# Side-chain replacements in a minibinder against an Aspergillus CFEM protein

The target is an extracellular membrane protein from Aspergillus that contains a CFEM domain. The sequence used here may cover just one domain.

Target sequence: MTSPSTSTSTGASAAATCTGNRWILPVQDIACALPASGNYTSIMDQCCPPAAVTTYNDGCDLYCLAQGHSMGELLDCIKANGGTRDVFCGVLLG

Starting minibinder, 87 residues: GPSFQLIFYVNPDSDPDEVAARIVEAYREAKSKADEDEVRIRIVPKSAPKDEAYFRRWFRKVVRALRKRGIEVLEGFEFADALLQQQ

The two are predicted to dock like this:
């Protein structure tokens, strides 16, 4: 007796539901984020230390705190590695 | 098109002109570092507004002050409960 096929999840749309249209960080602090795709994990691993790289938005985005460094220093590193076009950063005001 | 985005976490109890001045400083610094692309601004309250009408009026004052200093807000502010839940 052959079982019927399970629900088709081969084209699992979890990644296809990753829209960056909100550009929202999960923390209210000085931090930068990139989409969790392509070479961006490597960029964050290079640029974020000593801050940890954290995945959020259901696995769609990566972020790290500036952790005492300026947002500009973190952004410079990300830009140097090719991430400038997709990066977004938070700034605390007031 | 491709852009660099800044997210400003703001206290709507603050003076909108002071908030705008701080945004201008941060925007100009970021613009110098992302010189090839448009810098987009998103303004997010640090906590859910207790009075939505007051917040919308306050937000419009911030946007107007930014425009006076040559900064266009390309997207209007949208308050999203999901953002606050992801803390």
């Amino acid at each position: 007796m052959t079982s019927p096929s399970t629900s088709t999840s081969t084209g699992a749309s979890a990644a296809a539901t990753c829209t960056g249209n909100r550009w929202i960080l999960p923390v209210q602090d000085i931090a930068c984020a990139l989409p969790a795709s392509g070479n961006y994990t490597s960029i964050m691993d290079q640029c974020c230390p000593p801050a940890a790289v954290t995945t959020y938005n259901d696995g769609c985005d990566l972020y790290c705190l500036a952790q005492g460094h300026s947002m500009g220093e973190l952004l410079d590193c990300i830009k140097a590695n090719g991430g400038t076009r997709d990066v977004f950063c938070g700034v605390l005001l007031g | 098109g491709p852009s660099f985005q800044l997210i400003f976490y703001v206290n709507p109890d603050s003076d909108p002109d002071e908030v705008a001045a701080r945004i201008v400083e941060a925007y100009r610094e970021a613009k110098s570092k992302a010189d090839e692309d448009e810098v987009r601004i998103r303004i997010v309250p640090k906590s859910a507004p207790k009075d939505e009408a007051y917040f919308r009026r306050w937000f419009r004052k911030v946007v107007r002050a930014l425009r006076k200093r040559g900064i266009e807000v390309l997207e209007g502010f949208e308050f999203a409960d999901a953002l606050l839940q992801q803390q």

The site centers on the target strand F88 to L92, with its flanking loops, a helix bearing M71, L75 and K79, and a loop around W23 to Q28. The binder's first strand pairs with that target strand through backbone hydrogen bonds.

All structures here are computed, so read every effect on binding as a prediction rather than a measurement. Each variant is built on and compared with the reference, meaning the best design so far.

## 1. Positions 2, 9, 36 and 83

Here's what P to S at position 2, Y to W at position 9, E to F at position 36 and L to I at position 83 do to this binder: they raise predicted affinity.

In a binder loop, E36 has no stable contact, whereas F36 settles against target L75, K79, T84 and V87, a plausible hydrophobic seat for a ring. On the first strand, W9 keeps the pairing and the Q28 contact, trades target L25 and G90 for L92, and hydrogen-bonds to the V27 backbone. S2 shifts from target R85 to T84, and I83 makes no lasting contact. The credit can't be divided, and all four enter the reference.

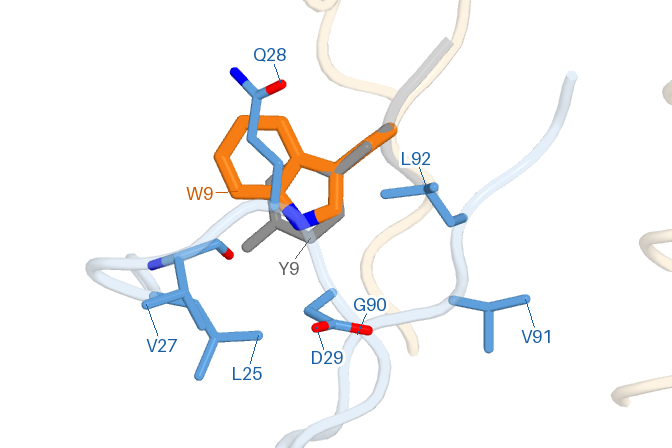
Y to W at position 9, with the old side chain gray, the new one orange, and target residues including V27, Q28 and L92 blue. Throughout, dashed lines are the polar contacts of just the one model drawn; the description keeps to bonds found in a majority of the models.

## 2. Positions 36 and 42

Model output for F to I at position 36 with R to M at position 42: impaired binding to the target. Of the ring's target partners, I36 retains only T84, while M42, on the second strand, rests against target W23. Some backbone pairing also goes. Isoleucine may be too short to span the patch, and the reference stands.

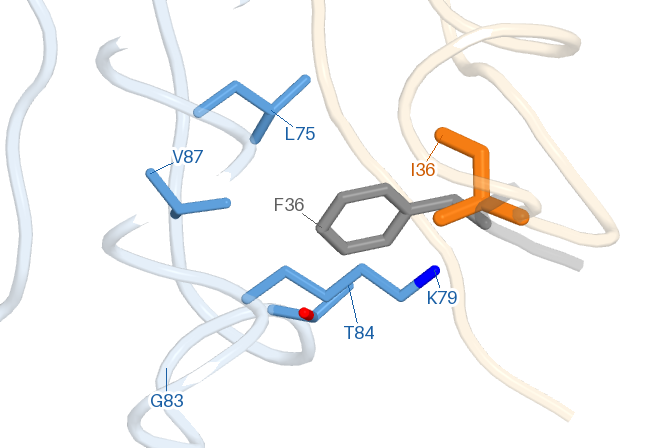
F to I at position 36, near target L75, K79, T84 and V87.

## 3. Position 26

A to I at position 26: a better binder, by prediction. In the binder's first helix, alanine only grazes target M71, whereas isoleucine reaches V91, and binder I23 regains contact with target L93. The larger hydrophobic side chain probably fills space beside the paired strands. I26 carries forward.

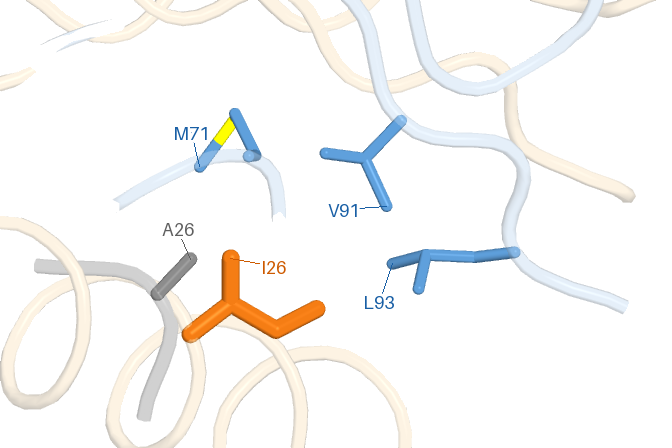
A to I at position 26, with target M71, V91 and L93.

## 4. Positions 2 and 23

With S to L at position 2 and I to L at position 23 in place, predicted binding falls sharply. L2 lies against target R85 instead of T84, and L23 still meets L93. Binder A34 and K46 lose their packing with target L75 and L92, respectively. These modest shifts don't readily explain so large a drop. Neither replacement is kept.

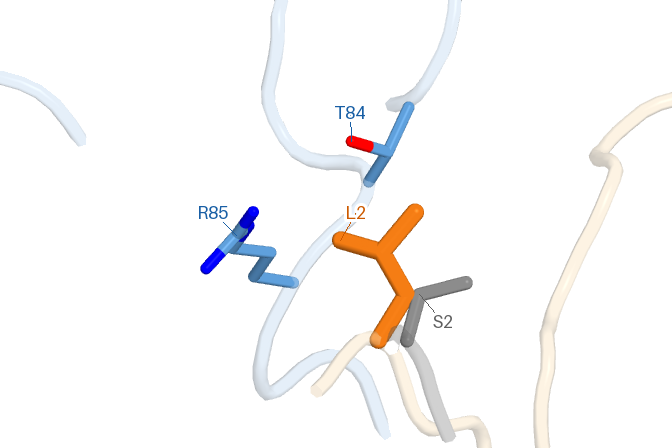
S to L at position 2 beside target T84 and R85, with the old binder overlaid on the new pose.

## 5. Positions 7 and 23

Here's what I to V at position 7 and I to V at position 23 do: they leave predicted affinity about the same. V7 loses target F88 but keeps W23 and its backbone bonds to C89 and V91. V23 now only brushes target L93. A little trimming seems tolerable at these positions, but the reference keeps both isoleucines.

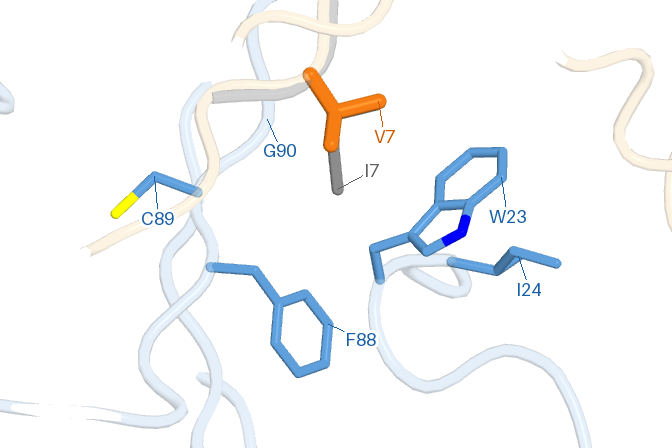
I to V at position 7, with target W23, F88 and C89.

## 6. Positions 10 and 33

For V to M at position 10 with K to N at position 33, the model gives impaired binding. M10 touches target L93 as valine does. In the first helix, N33 gives up lysine's salt bridge to target E73 and hydrogen-bonds to the G72 backbone. Either the lost charge or the added bulk could be responsible, and both replacements are dropped.

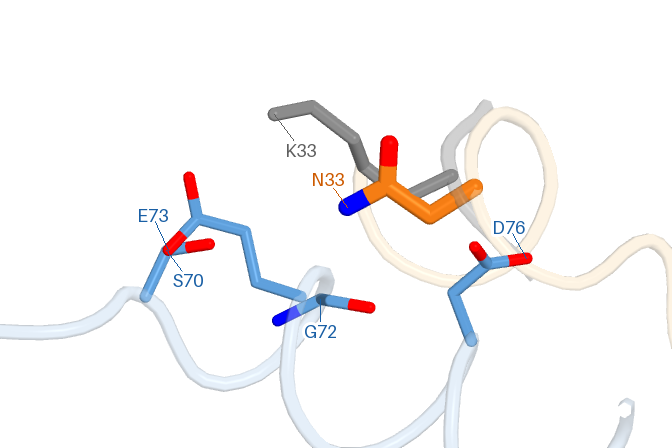
K to N at position 33, near target G72, E73 and D76.

## 7. Positions 7 and 36

I to V at position 7 plus F to Q at position 36: a worse predicted binder. V7 again loses target F88, and Q36 leaves the hydrophobic patch, only skimming K79. Since V7 is tolerated in variant 5, exchanging the ring for a polar amide is the likelier cause. The reference is unchanged.

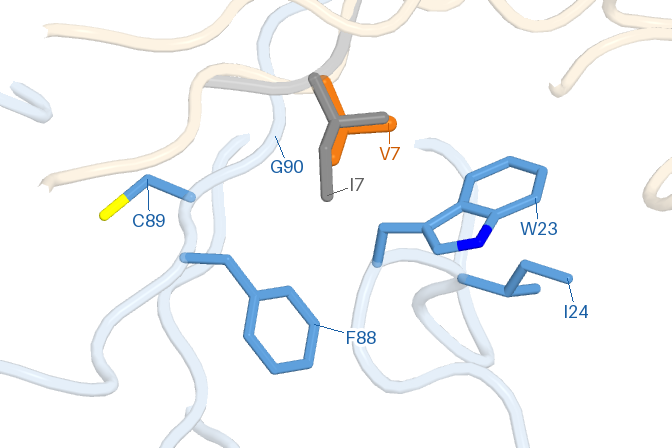
I to V at position 7, beside target W23, I24 and F88.

## 8. Positions 2 and 5

With S to L at position 2 and Q to W at position 5 in place, modeled binding falls. L2 hardly reaches target T84. W5 keeps glutamine's contacts with target W23 and F88 but loses the backbone bond to V87, and binder S3 loses its bond to T84. The start of the strand appears to loosen, and neither replacement stays.

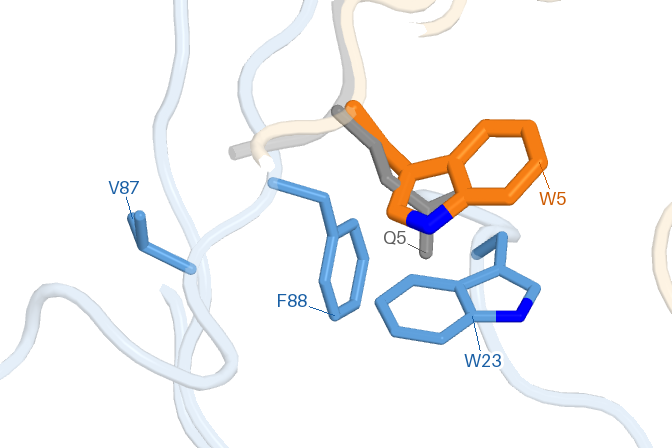
Q to W at position 5, with target W23, V87 and F88.

## 9. Position 11

Here's what N to T at position 11 does: it keeps computed affinity roughly unchanged. This loop residue goes from glancing contact with target L93 and G94 to nothing steady. Binder W9 loses its backbone bonds to V91 and L93, while binder R22 gains a hydrogen bond to L93 and D35 a salt bridge to target K79. These changes may offset each other. N11 stays.

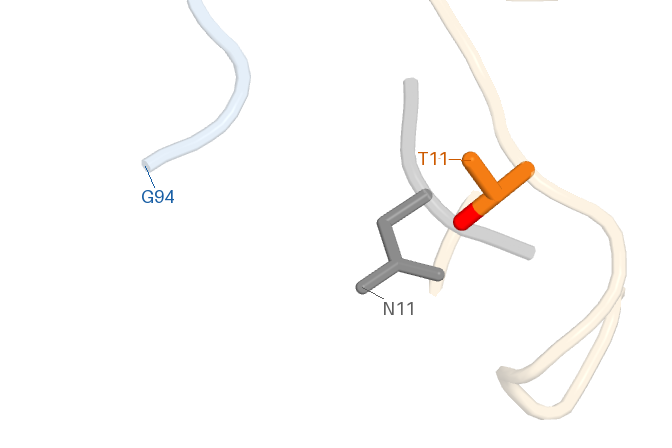
N to T at position 11, near target G94.

## 10. Positions 1 and 46

Model output for G to S at position 1 with K to S at position 46: improved binding to the target. S1 turns a faint contact into a backbone hydrogen bond with target R85. Loop residue S46 sheds lysine's packing against target Q28 and L92, keeps its backbone bond to Q28, and bonds to the G94 backbone, as binder N11 now does too. A small polar residue may let this end sit closer, though neither replacement is tested alone. Both join the reference.

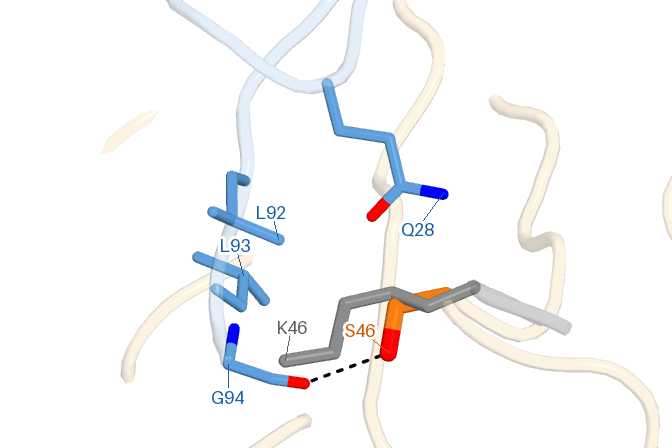
K to S at position 46, with target Q28, L92 and G94.

## 11. Positions 5 and 42

Q to L at position 5 plus R to M at position 42: essentially no change in predicted binding. L5 preserves the strand pairing and the target F88 contact and adds W23, which M42 touches just as arginine does. Nonpolar stretches of the original side chains may already provide enough packing. Q5 and R42 remain.

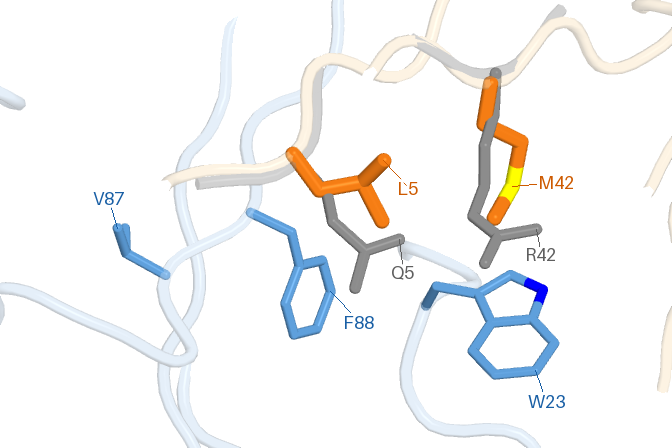
Q to L at position 5 and R to M at position 42, with target W23, V87 and F88.

## 12. Positions 1 and 11

With S to D at position 1 and N to D at position 11 in place, binding is expected to fall. D1 loses the hydrogen bond to target R85 and forms no salt bridge, despite the opposite charges. D11 still touches target G94 but loses their backbone bond. The lost bonds may explain the decline, and the reference holds.

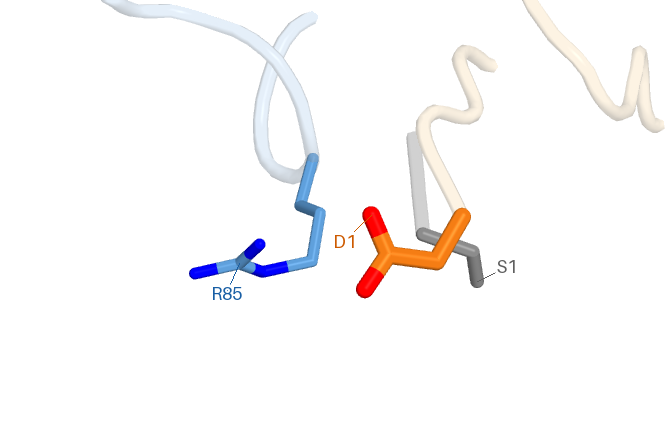
S to D at position 1, beside target R85.

## 13. Positions 7 and 8

Here's what I to M at position 7 and F to Q at position 8 do: they greatly lower predicted affinity. In the reference, these mid-strand residues cover target W23 and F88 on one face and V91 and L93 on the other. The variant can't be placed reliably, so its contacts are unknown. Losing the F8 ring is a plausible cause, but M7 may contribute. Both are discarded.

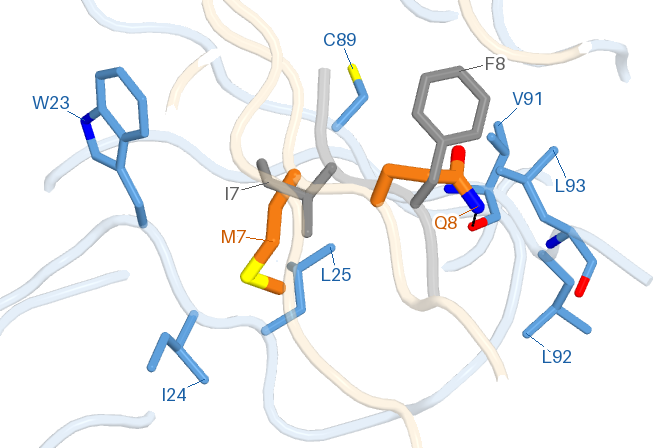
I to M at position 7 and F to Q at position 8, with target W23, V91 and L93.

## 14. Positions 2, 10, 22 and 46

For S to Y at position 2, V to Q at position 10, R to I at position 22 and S to K at position 46, the model gives severely impaired binding. Y2 spreads across target T84 and R85, while binder S1, S3 and Q5 lose backbone bonds. Q10 puts a polar group beside target L93, and I22 loses arginine's hydrogen bond to that residue. K46 keeps serine's hydrogen-bond partners. Several costs probably add up, and nothing carries forward.

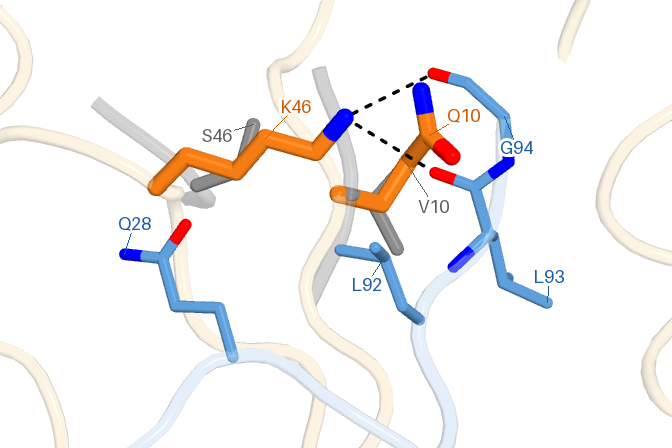
S to K at position 46 and V to Q at position 10, near target Q28, L93 and G94.

## 15. Positions 9 and 36

W to L at position 9 plus F to E at position 36: a far worse binder in the prediction. No trustworthy arrangement of the complex emerges. Leucine can't reproduce tryptophan's side-chain hydrogen bond to target V27, and glutamate presumably suits L75 and V87 poorly, even with K79 nearby. The reference keeps both aromatics.

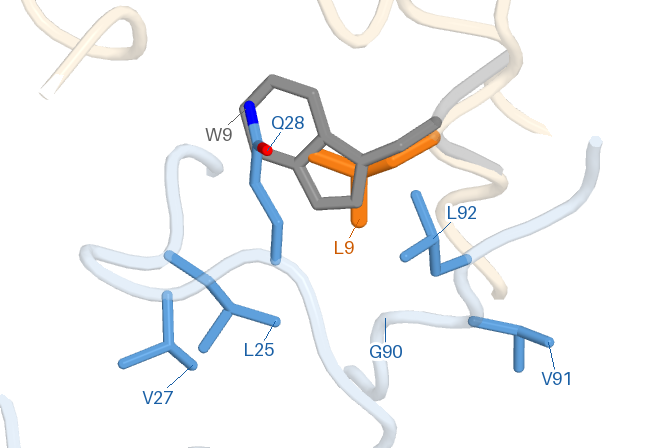
W to L at position 9, with target V27, Q28 and L92.

## 16. Position 68

With K to R at position 68 in place, predicted binding stays about level. This position is in the binder's second helix, and neither side chain has a persistent target contact. Little effect is expected when the charge is also conserved. K68 stays.

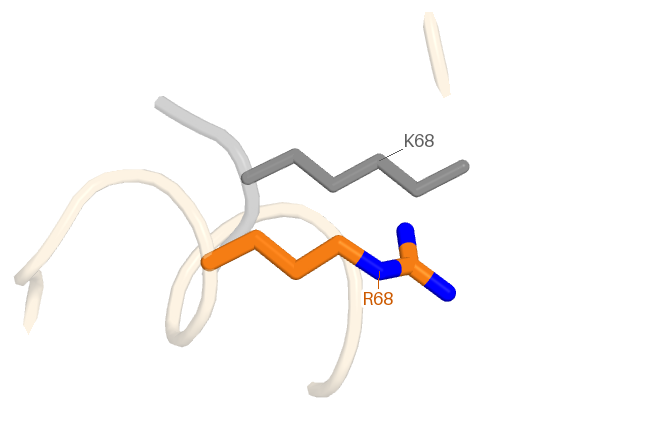
K to R at position 68, with no target residue close enough to draw.

## 17. Position 7

Here's what I to F at position 7 does to this binder: it lowers modeled affinity. F7 retains the backbone pairing and the contacts with target W23 and F88, and adds I24 and L25. The contacts alone don't explain the loss, although a β-branched residue may suit this strand better. Touching more of the target doesn't guarantee a gain, and I7 remains.

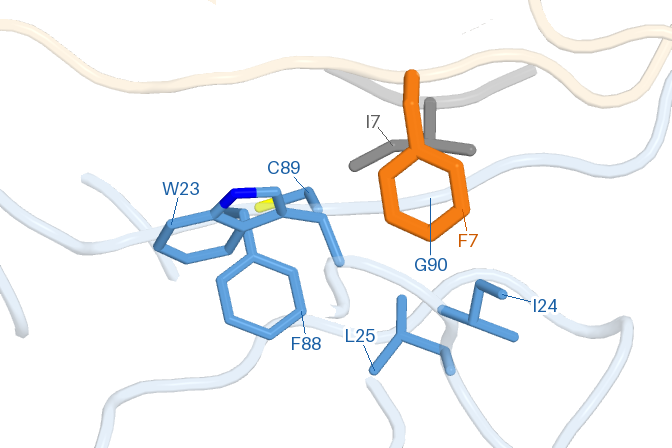
I to F at position 7, among target W23, I24, L25 and F88.

## 18. Positions 2, 4, 10 and 11

Model output for S to A at position 2, F to M at position 4, V to F at position 10 and N to P at position 11: impaired binding. A2 adds target K79, M4 trades V87 for C89, and F10 stays on L93. P11, which has no backbone NH, loses the bond to target G94, as does binder S46. That loosening may matter, but no cause is isolated. None is kept.

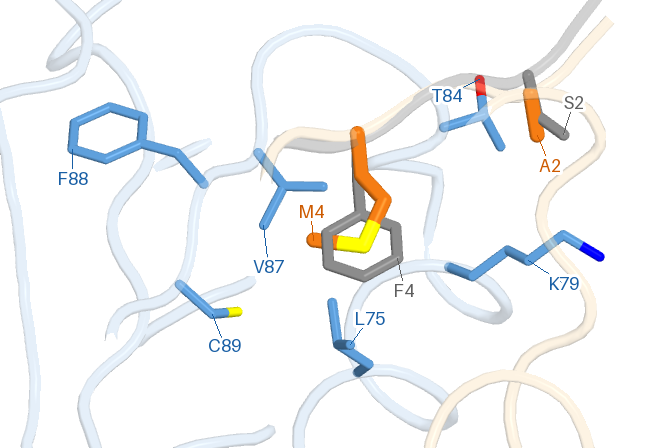
F to M at position 4 and S to A at position 2, with target L75, K79, T84, V87 and C89.

## 19. Positions 35 and 82

D to G at position 35 plus A to R at position 82: a better predicted binder. Loop position 35 only grazes target K79 either way. In the third helix, A82 skims target W23 and I24, whereas R82 lies against N21 and hydrogen-bonds to it. Binder F79 and I83 also gain contacts with W23 and I24, respectively. Closer engagement of this helix is a reasonable explanation, though glycine's flexibility could help too. Both are kept.

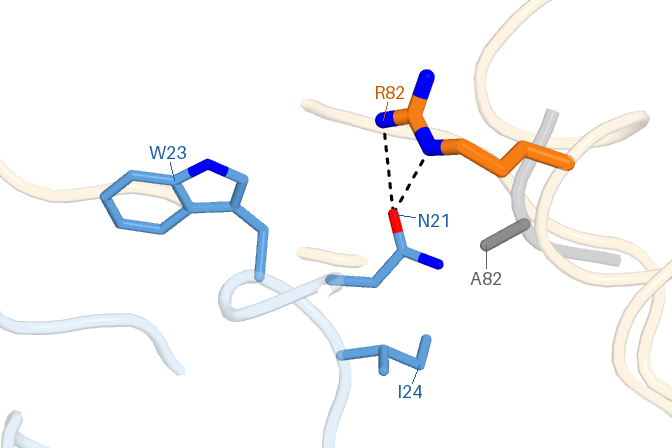
A to R at position 82, with target N21, W23 and I24.

## What the predictions favor

Variant 19 is the best design overall, with far better predicted binding than the start. It carries the new residues S1, S2, W9, I26, G35, F36, S46, R82 and I83.

Final sequence: SSSFQLIFWVNPDSDPDEVAARIVEIYREAKSKAGFDEVRIRIVPSSAPKDEAYFRRWFRKVVRALRKRGIEVLEGFEFADRILQQQ

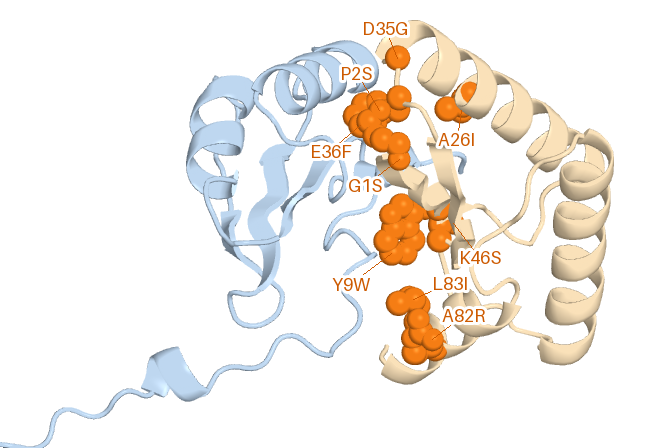
The final complex, with the target pale blue, the binder pale orange, and side chains that differ from the start as orange spheres.

The predictions favor a binder strand that makes backbone bonds along target T84 to G94, with hydrophobic side chains on both faces. Binder F4 meets target L75 and V87, F8 covers V91 and L93, and W9 packs against Q28 and L92 while bonding to V27. Position 7 does best with isoleucine or valine.

Around that strand, they favor an aromatic at binder position 36 for the target's L75 and V87 patch. Isoleucine beats alanine at position 26, although its V91 contact isn't steady in the final model. Serines at binder positions 1, 2 and 46 and an arginine at 82 reaching target N21 all accompany gains, each alongside other replacements. Binder positions 5 and 42 accept leucine and methionine without benefit.

The clearest thing to avoid is phenylalanine at binder position 7, which is disfavored on its own. On the weaker evidence of combined replacements, the predictions also argue against removing the rings at binder positions 8, 9 or 36, enlarging residues 2 or 10, or placing aspartates at 1 and 11.